Student: How does a binder grip a site where greasy side chains lie among charged ones and exposed backbone needs hydrogen-bond partners? The target is hydroxymethylglutaryl-CoA reductase from a Nitrospirota bacterium, possibly just one domain, and the binder is a nanobody.

Target: MKNIEAGFEFVLENSLAHATITRINKIELDSIEIPLSQIELRGESGSIKAESLNEEIPMPLDKGKAVNIVLSIAQLTGGEHSIKVSVATKEFGELNFQIKDTV

Starting nanobody: QVQLQESGGGLVQAGGSLRLSCAASGTISNFLLVGWYRQAPGKERELVAGITNAGNTYYADSVKSRFTISRDNAKNTVYLQMNSLKPEDTAVYYCAADTSRTMRADYWGQGTQVTVSS

Computed backbone of the complex, before any changes:
């Protein structure tokens, strides 16, 4: 995870099985919920705004691939940050991630 | 650190059933996914069945309706009931746990052999 010019980004990598992200249910950064309008998914075939995701317009996340999640927020201070991510997928249903890393 | 221990593998005739167990040394209900992978000779390891931290179940298409995964949180144990077994199900079956940090299994059991004779 790292600060970028557009805000902040982190990565979801998939080593399980083919997955298809149909919705961002919630992202919390340091226990603060990030509005969907400030969340973008960047995958191999392009970028999709979180609020545009649905079952007809999903983000694929094939086994062995990754998706960058970009948050349009002020850059974070140095140190450890905690991210909770809830997504809906066709194959696994709801997946709930907890990510801690240092900026 | 979590340790995972499989049991219940063996030799069975086609059409038969086996029940695999995976005992964990600690709490597993909060992991992104806990479940079963298999690897047949000459093939890549594949996720066969799993339970997510949201309580959803996953099954590979090749085992849907024949295999059932379940979890006993009080015993920190995951089970795989395998029915209507086919020779194609012959593989080493691994219990594995994916922590909530990535979509990657971080902890693995030693594996248990399942052999289905025709």

Tutor: Every structure and binding effect here is computed, not measured. Numbering runs sequentially along each chain, without an antibody scheme. Initially, the binder's CDR1 and CDR2 loops cover the target from Glu91 to Phe97, while CDR3 reaches target Glu13 to Leu16, Leu95, Phe97 and Gln98. Each design is made from the best so far, the template, and compared with it.

Student: Binder Ser100 and Arg101 hydrogen-bond to the backbone of target Gln98, and binder Met103 rests against target Leu16, Leu95 and Phe97. Does S100V/R101L/M103N leave affinity intact?

Tutor: No, predicted affinity drops sharply, and no reliable pose emerges. Polar asparagine may suit that greasy patch poorly, but the three mutations cannot be separated.

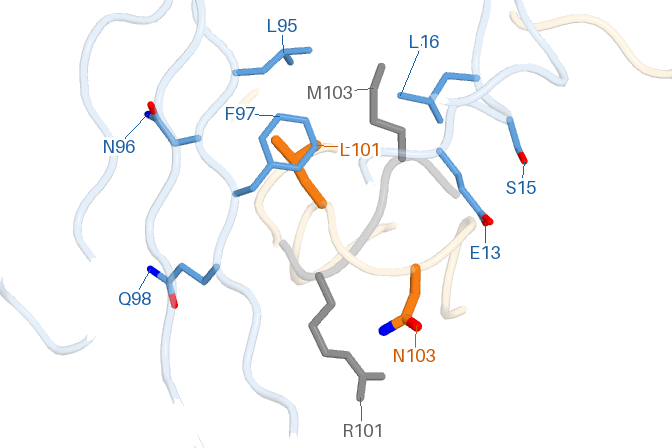
M103N and R101L on the earlier pose near target Leu16, Phe97 and Gln98, with old side chains gray, new ones orange and target residues blue. These views use one predicted model apiece and draw its polar contacts as dashes; a bond that most other predictions lack is treated as absent in the text.

Student: Evaluate M103H alone, at that same patch: better binder, worse binder, or equivalent?

Tutor: A far worse binder, by prediction, with no dependable placement. Histidine is more polar and rigid than methionine, so it probably cannot mold itself to those hydrophobic side chains.

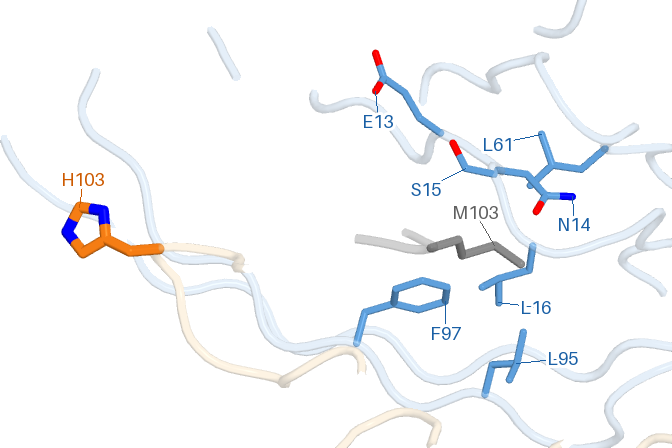
M103H on the earlier pose, among target Leu16, Leu95 and Phe97.

Student: Binder Ala54 touches target Glu94, while binder Ser100 and Met103 share target Phe97. Does A54T/S100H/M103D weaken binding?

Tutor: Yes, greatly in the model, which leaves the pose uncertain. Burying aspartate's charge at 103 is a plausible cause, though the other mutations may contribute.

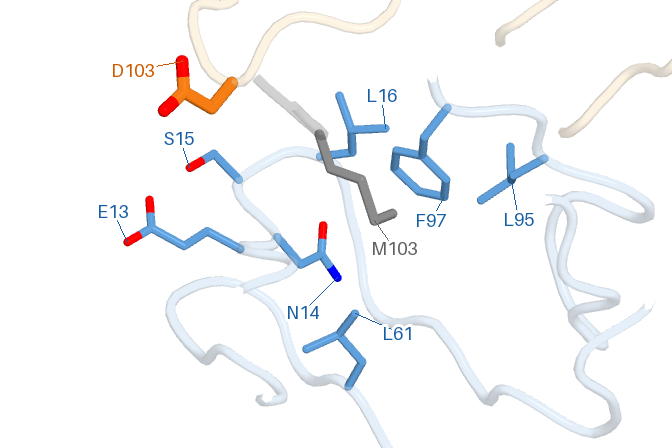
M103D on the earlier pose, near target Leu16, Leu61 and Phe97.

Student: Binder Tyr58 lies against target Glu91 and Phe92. Assume Y58F is introduced. Is binding predicted to drop?

Tutor: Yes, it is predicted to drop steeply, leaving no trustworthy pose. Only a hydroxyl is removed, and no hydrogen bond is assigned to it, so the contacts do not explain the loss.

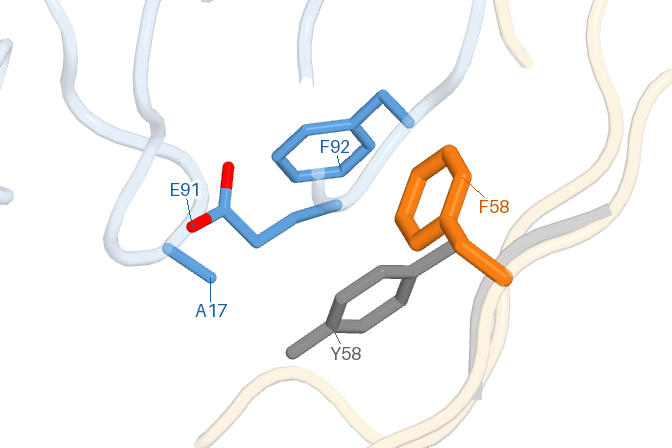
Y58F on the earlier pose, beside target Glu91 and Phe92.

Student: Binder Arg101 holds target Gln98 only through its backbone. Is binding worse or better with R101S?

Tutor: Better, as computed, so this becomes the template. Ser101 keeps that bond and adds contact with target Phe97. Binder Tyr37 gains a hydrogen bond to the backbone of target Leu16, though binder Ser100 loses its bond to Gln98. A smaller side chain may let the loop settle differently.

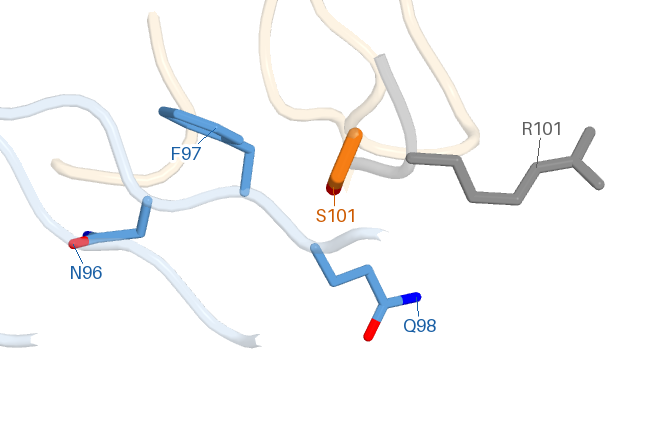
R101S near target Phe97 and Gln98, with the old binder laid onto the new pose.

Student: Binder Ser100 now only grazes target Gln98. Does S100P impair binding?

Tutor: Yes, predicted binding is impaired. Pro100 restores the backbone bond to Gln98, but binder Tyr37, Arg45 and Leu47 lose their respective contacts with target Leu16, Lys63 and Ala17. Those framework losses may outweigh the gain in this template.

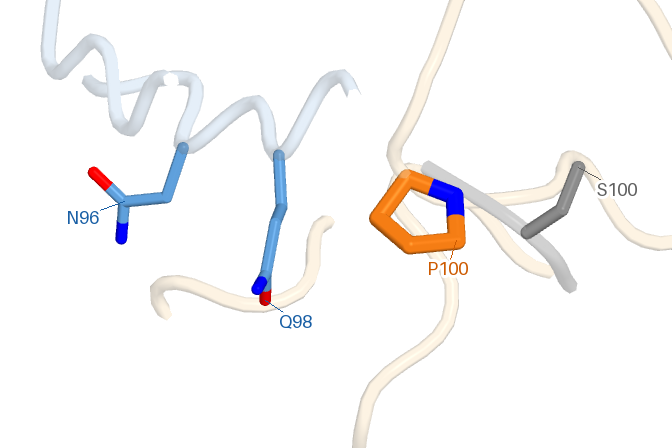
S100P beside target Asn96 and Gln98.

Student: Binder Leu33 meets target Phe92, binder Asp98 brushes target Leu16, and binder Ser101 contacts target Phe97 and Gln98. Does affinity survive L33R/D98N/S101R?

Tutor: No, it is expected to fall a long way, and the pose is unresolved. This undoes the helpful serine and puts a charge beside an aromatic ring; either could hurt.

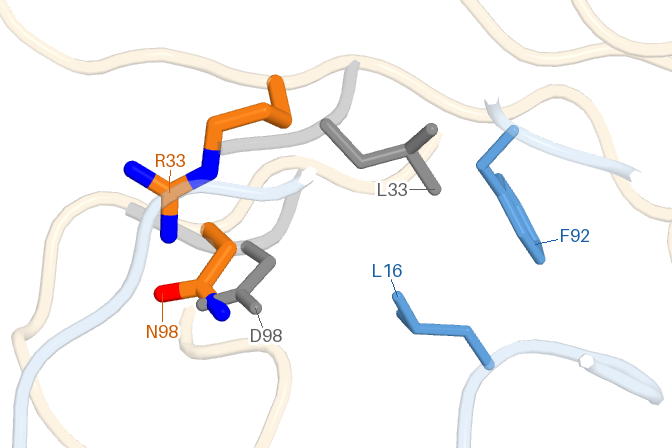
L33R and D98N on the earlier pose, near target Leu16 and Phe92.

Student: Binder Met103 now nestles among target Asn14, Leu16, Leu61 and Phe97. Is M103F better, worse, or equivalent?

Tutor: Worse, the model says. Phe103 reaches target Leu12 and Glu13 but leaves Leu61, and binder Tyr37 and Ser101 lose their hydrogen bonds to the target. Hydrophobicity alone seems insufficient: a rigid ring may displace the loop where a flexible chain fits.

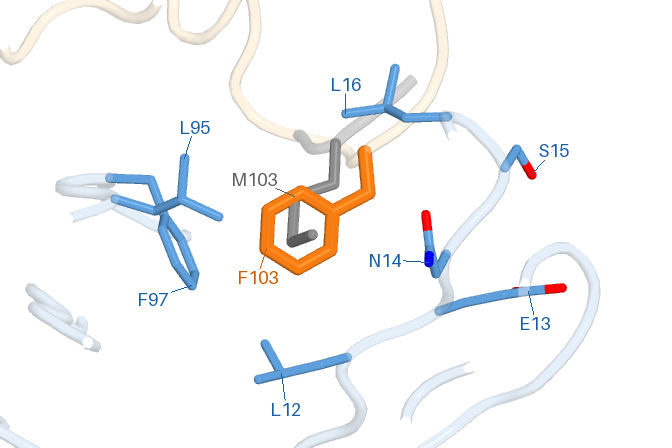
M103F among target Leu12, Leu16 and Phe97.

Student: Binder Ala54 sits against target Glu94, while binder Asp98 and Ser100 skim target Leu16 and Gln98, respectively. Does A54G/D98T/S100P weaken binding?

Tutor: No, it strengthens predicted binding, and all three mutations enter the template. Pro100 presses against target Phe97 and Gln98 and bonds to the latter's backbone, while Gly54 and Thr98 make little contact. Binder Leu32 gains target Leu95 and Asn96, although the framework losses seen with S100P recur. Since proline alone hurts, its companions apparently matter, perhaps by removing a charge near target Leu16.

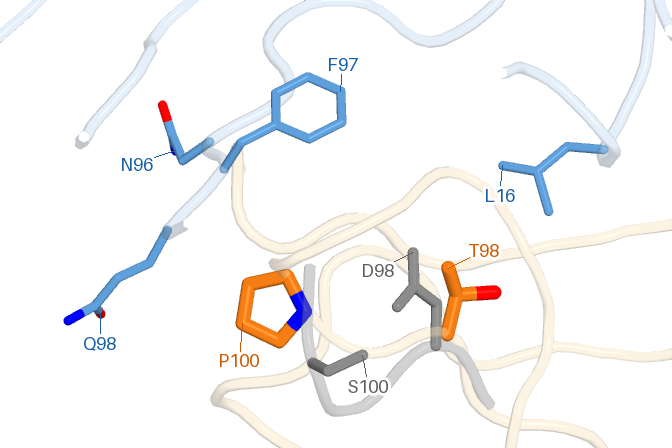
S100P and D98T near target Leu16, Phe97 and Gln98, with the old binder laid onto the new pose.

Student: Binder Thr99 has no lasting target contact. With T99P, is binding predicted to drop?

Tutor: No, it is predicted to rise, and Pro99 joins the template. It makes no steady contact either, but binder Thr98 now settles against target Leu16, and binder Met103 against target Leu61. Proline restricts the backbone and may hold CDR3 in a shape that fits.

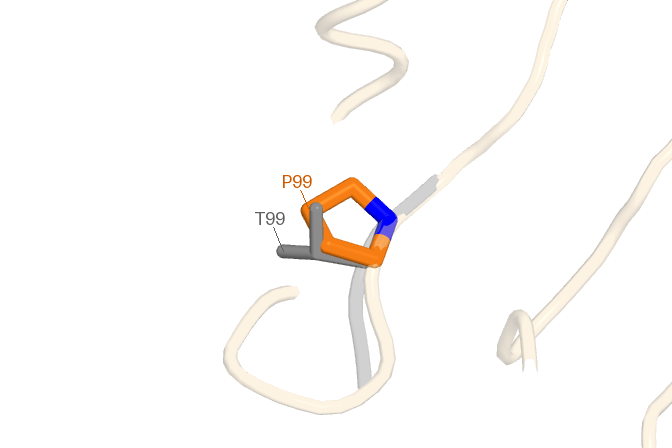
T99P, with no target residue near enough to draw.

Student: Binder Ala105 only brushes target Leu16. Is binding worse or better with A105G?

Tutor: Worse, by prediction. Gly105 has no stable contact, and binder Leu32 slips off target Asn96. Glycine may loosen the loop, making it costlier to order on binding.

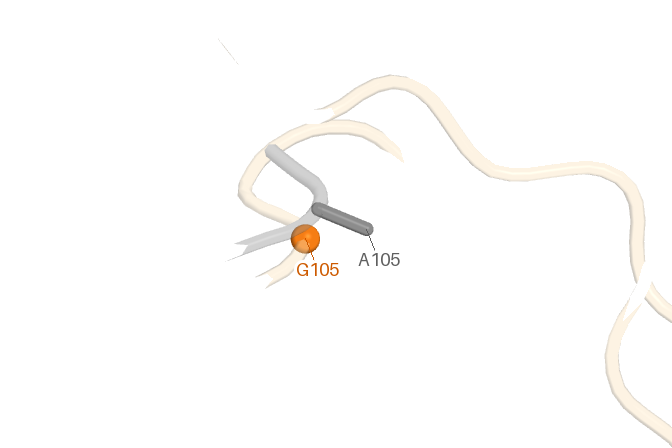
A105G, with no target residue within drawing range.

Student: Binder Leu32 covers target Leu95 to Phe97. Binder Thr52 touches target Phe92 and Leu95 and bonds to the backbone of target Glu94, a residue binder Gly54 grazes. Does L32M/T52I/G54E impair binding?

Tutor: Yes, modelled binding suffers badly. Ile52 keeps the packing but lacks the hydroxyl and loses the bond. Met32 and binder Asn53 both lose target Asn96, and Glu54 lies against target Glu94. Lost hydrogen bonds and like-charge repulsion are plausible causes, though neither is isolated.

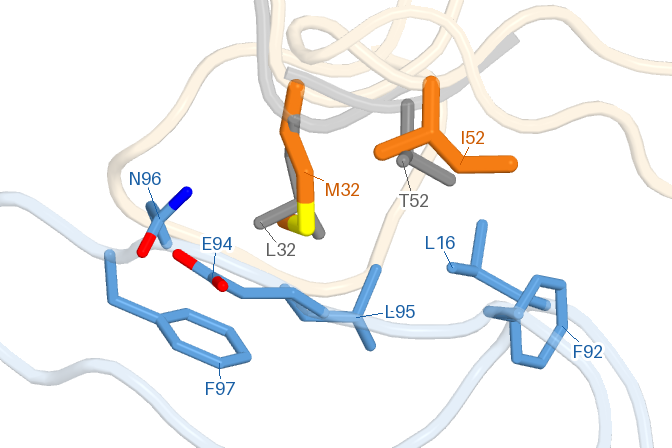
L32M and T52I near target Phe92, Glu94, Leu95 and Asn96.

Student: Binder Asn53 bonds to the backbone of target Asn96, binder Gly54 lies close by, and binder Met103 occupies the hydrophobic patch. Does N53T/G54Y/M103F leave affinity intact?

Tutor: No, computed affinity plunges, with no credible pose to inspect. Phe103 is already unfavorable alone in an earlier template, and the CDR2 mutations may add to the cost.

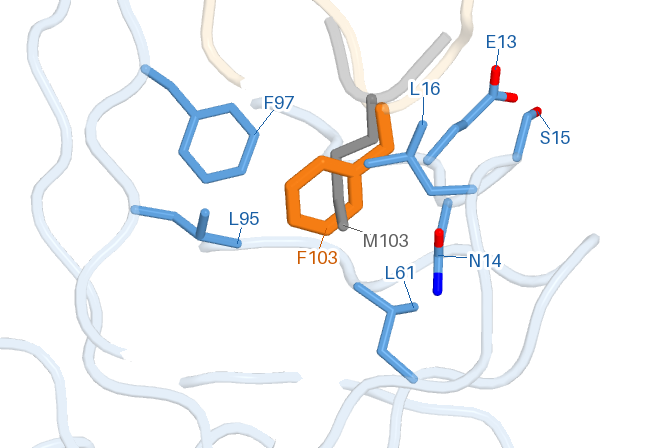
M103F near target Leu16, Leu61 and Phe97.

Student: Binder Pro100 leans on target Gln98 and bonds to its backbone. Evaluate the reversal P100S: better, worse, or equivalent?

Tutor: A worse binder is predicted. Ser100 touches target Phe97 instead, and binder Met103 loses its backbone bond to target Ser15. Proline's value thus seems to depend on its neighbors: it helps this loop despite hurting the earlier one.

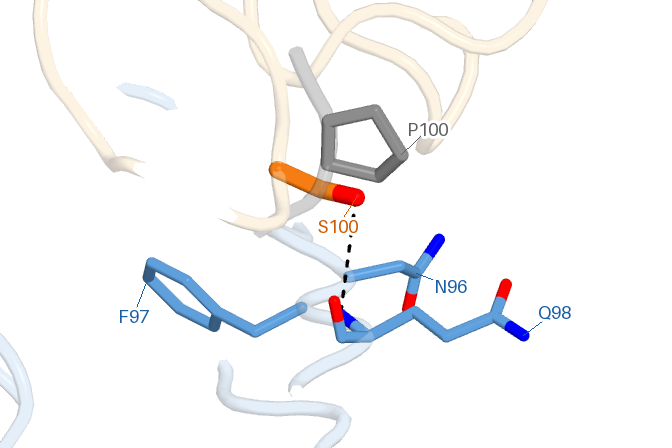
P100S beside target Phe97 and Gln98.

Student: Binder Ser101 now makes only glancing contact with target Gln98 and Ile99. Does S101G weaken binding?

Tutor: No, predicted binding looks unaffected, and the template keeps serine. Gly101 forms a backbone bond with Gln98, suggesting this position needs little from a side chain.

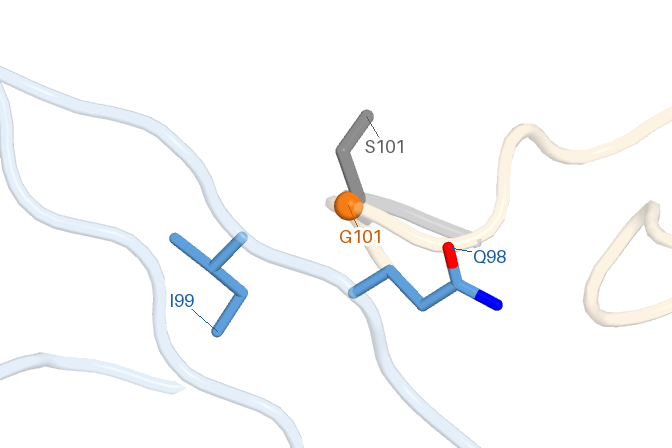
S101G beside target Gln98 and Ile99.

Student: Binder Asn53 both touches target Asn96 and bonds to its backbone. Assuming N53S, is binding predicted to drop?

Tutor: Yes, a drop is predicted. Ser53 hardly reaches Asn96, and binder Thr52 and Asn56 lose their bonds to the backbone of target Glu94. Asparagine's longer reach probably anchors this part of CDR2.

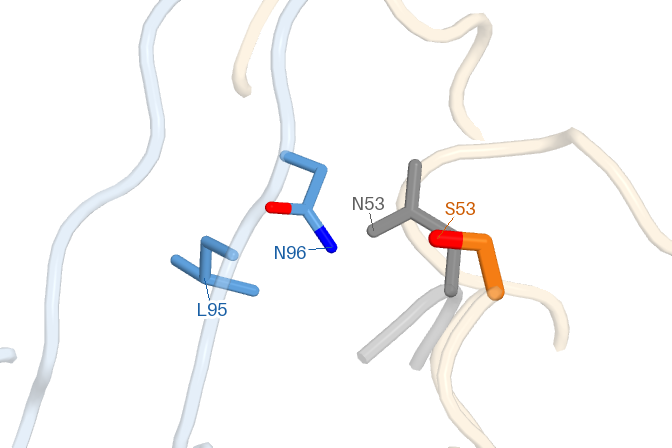
N53S beside target Leu95 and Asn96.

Student: Back at binder Ser101, which skims target Gln98 and Ile99, is binding worse or better with S101M?

Tutor: Worse, as modelled. Met101 skims the same residues, so contacts offer no explanation. Taken with arginine, serine and glycine, it suggests a preference for small residues here.

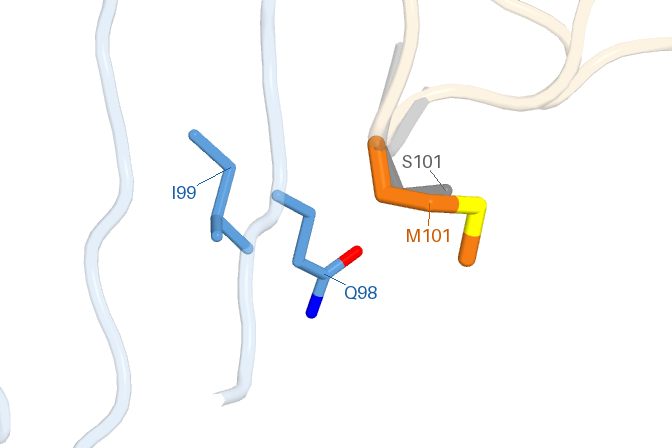
S101M near target Gln98 and Ile99.

Student: Binder Gly54 lightly touches target Glu94 and Asn96. Does G54A impair binding?

Tutor: No, binding is expected to stay intact, and the template keeps glycine. Ala54 rests against Glu94 without evident benefit. This suggests the earlier triple mutation owes its gain mainly to CDR3.

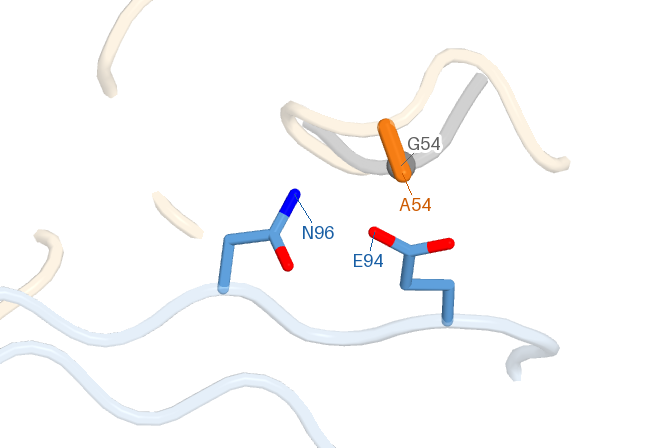
G54A beside target Glu94 and Asn96.

Student: Binder Asn56 contacts target Gly93 and bonds to the backbone of target Glu94. Does N56G leave affinity intact?

Tutor: Yes, predicted affinity is about the same, and the template stands. Gly56 gives up both contacts and merely brushes target Phe92, while binder Met103 gains target Glu13. The lost bond may be worth little more than the bonds to water that replace it.

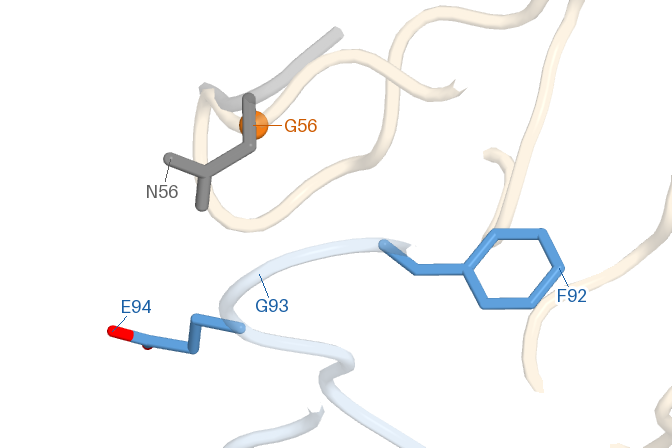
N56G near target Phe92, Gly93 and Glu94.

Student: Which design is best overall?

Tutor: The one carrying A54G/D98T/T99P/S100P/R101S. It is predicted to bind far better than the start, with a confidently modelled interface.

Final nanobody: QVQLQESGGGLVQAGGSLRLSCAASGTISNFLLVGWYRQAPGKERELVAGITNGGNTYYADSVKSRFTISRDNAKNTVYLQMNSLKPEDTAVYYCAATPPSTMRADYWGQGTQVTVSS

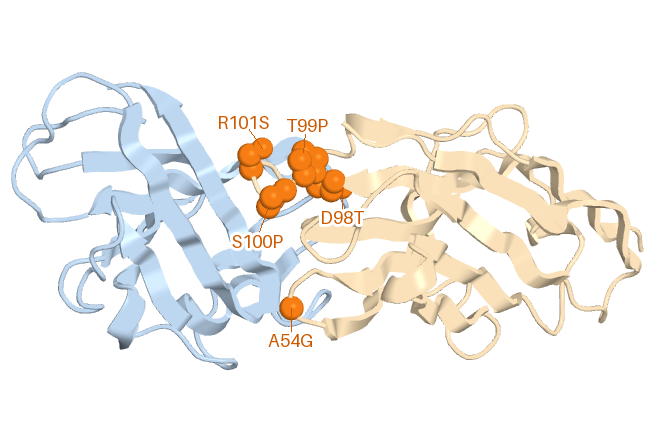
The final complex, with the target pale blue, the binder pale orange and side chains that differ from the start as orange spheres.

Student: What does this target want from a binder?

Tutor: The predictions favor hydrophobic packing flanked by hydrogen bonds to the target's backbone. Flexible binder Met103 fits against target Leu16, Leu61 and Phe97 and bonds to the backbone of Ser15. Binder Leu32 covers target Leu95 to Phe97, while binder Leu33, Leu47 and Tyr58 gather around target Phe92. In CDR2, the polar Thr52 and Asn53 hold the backbone of target Glu94 and Asn96; binder 54 accepts glycine or alanine, and 56 tolerates glycine.

In CDR3, they favor Thr98, Pro99 and Pro100 together, probably for the loop's shape, followed by a small residue at 101. They disfavor histidine or phenylalanine at binder 103, long side chains at 101, glycine at 105, serine at 53 and removing the Tyr58 hydroxyl. New charges facing the hydrophobic patches or target Glu94 also look risky, though that evidence comes only from combined mutations.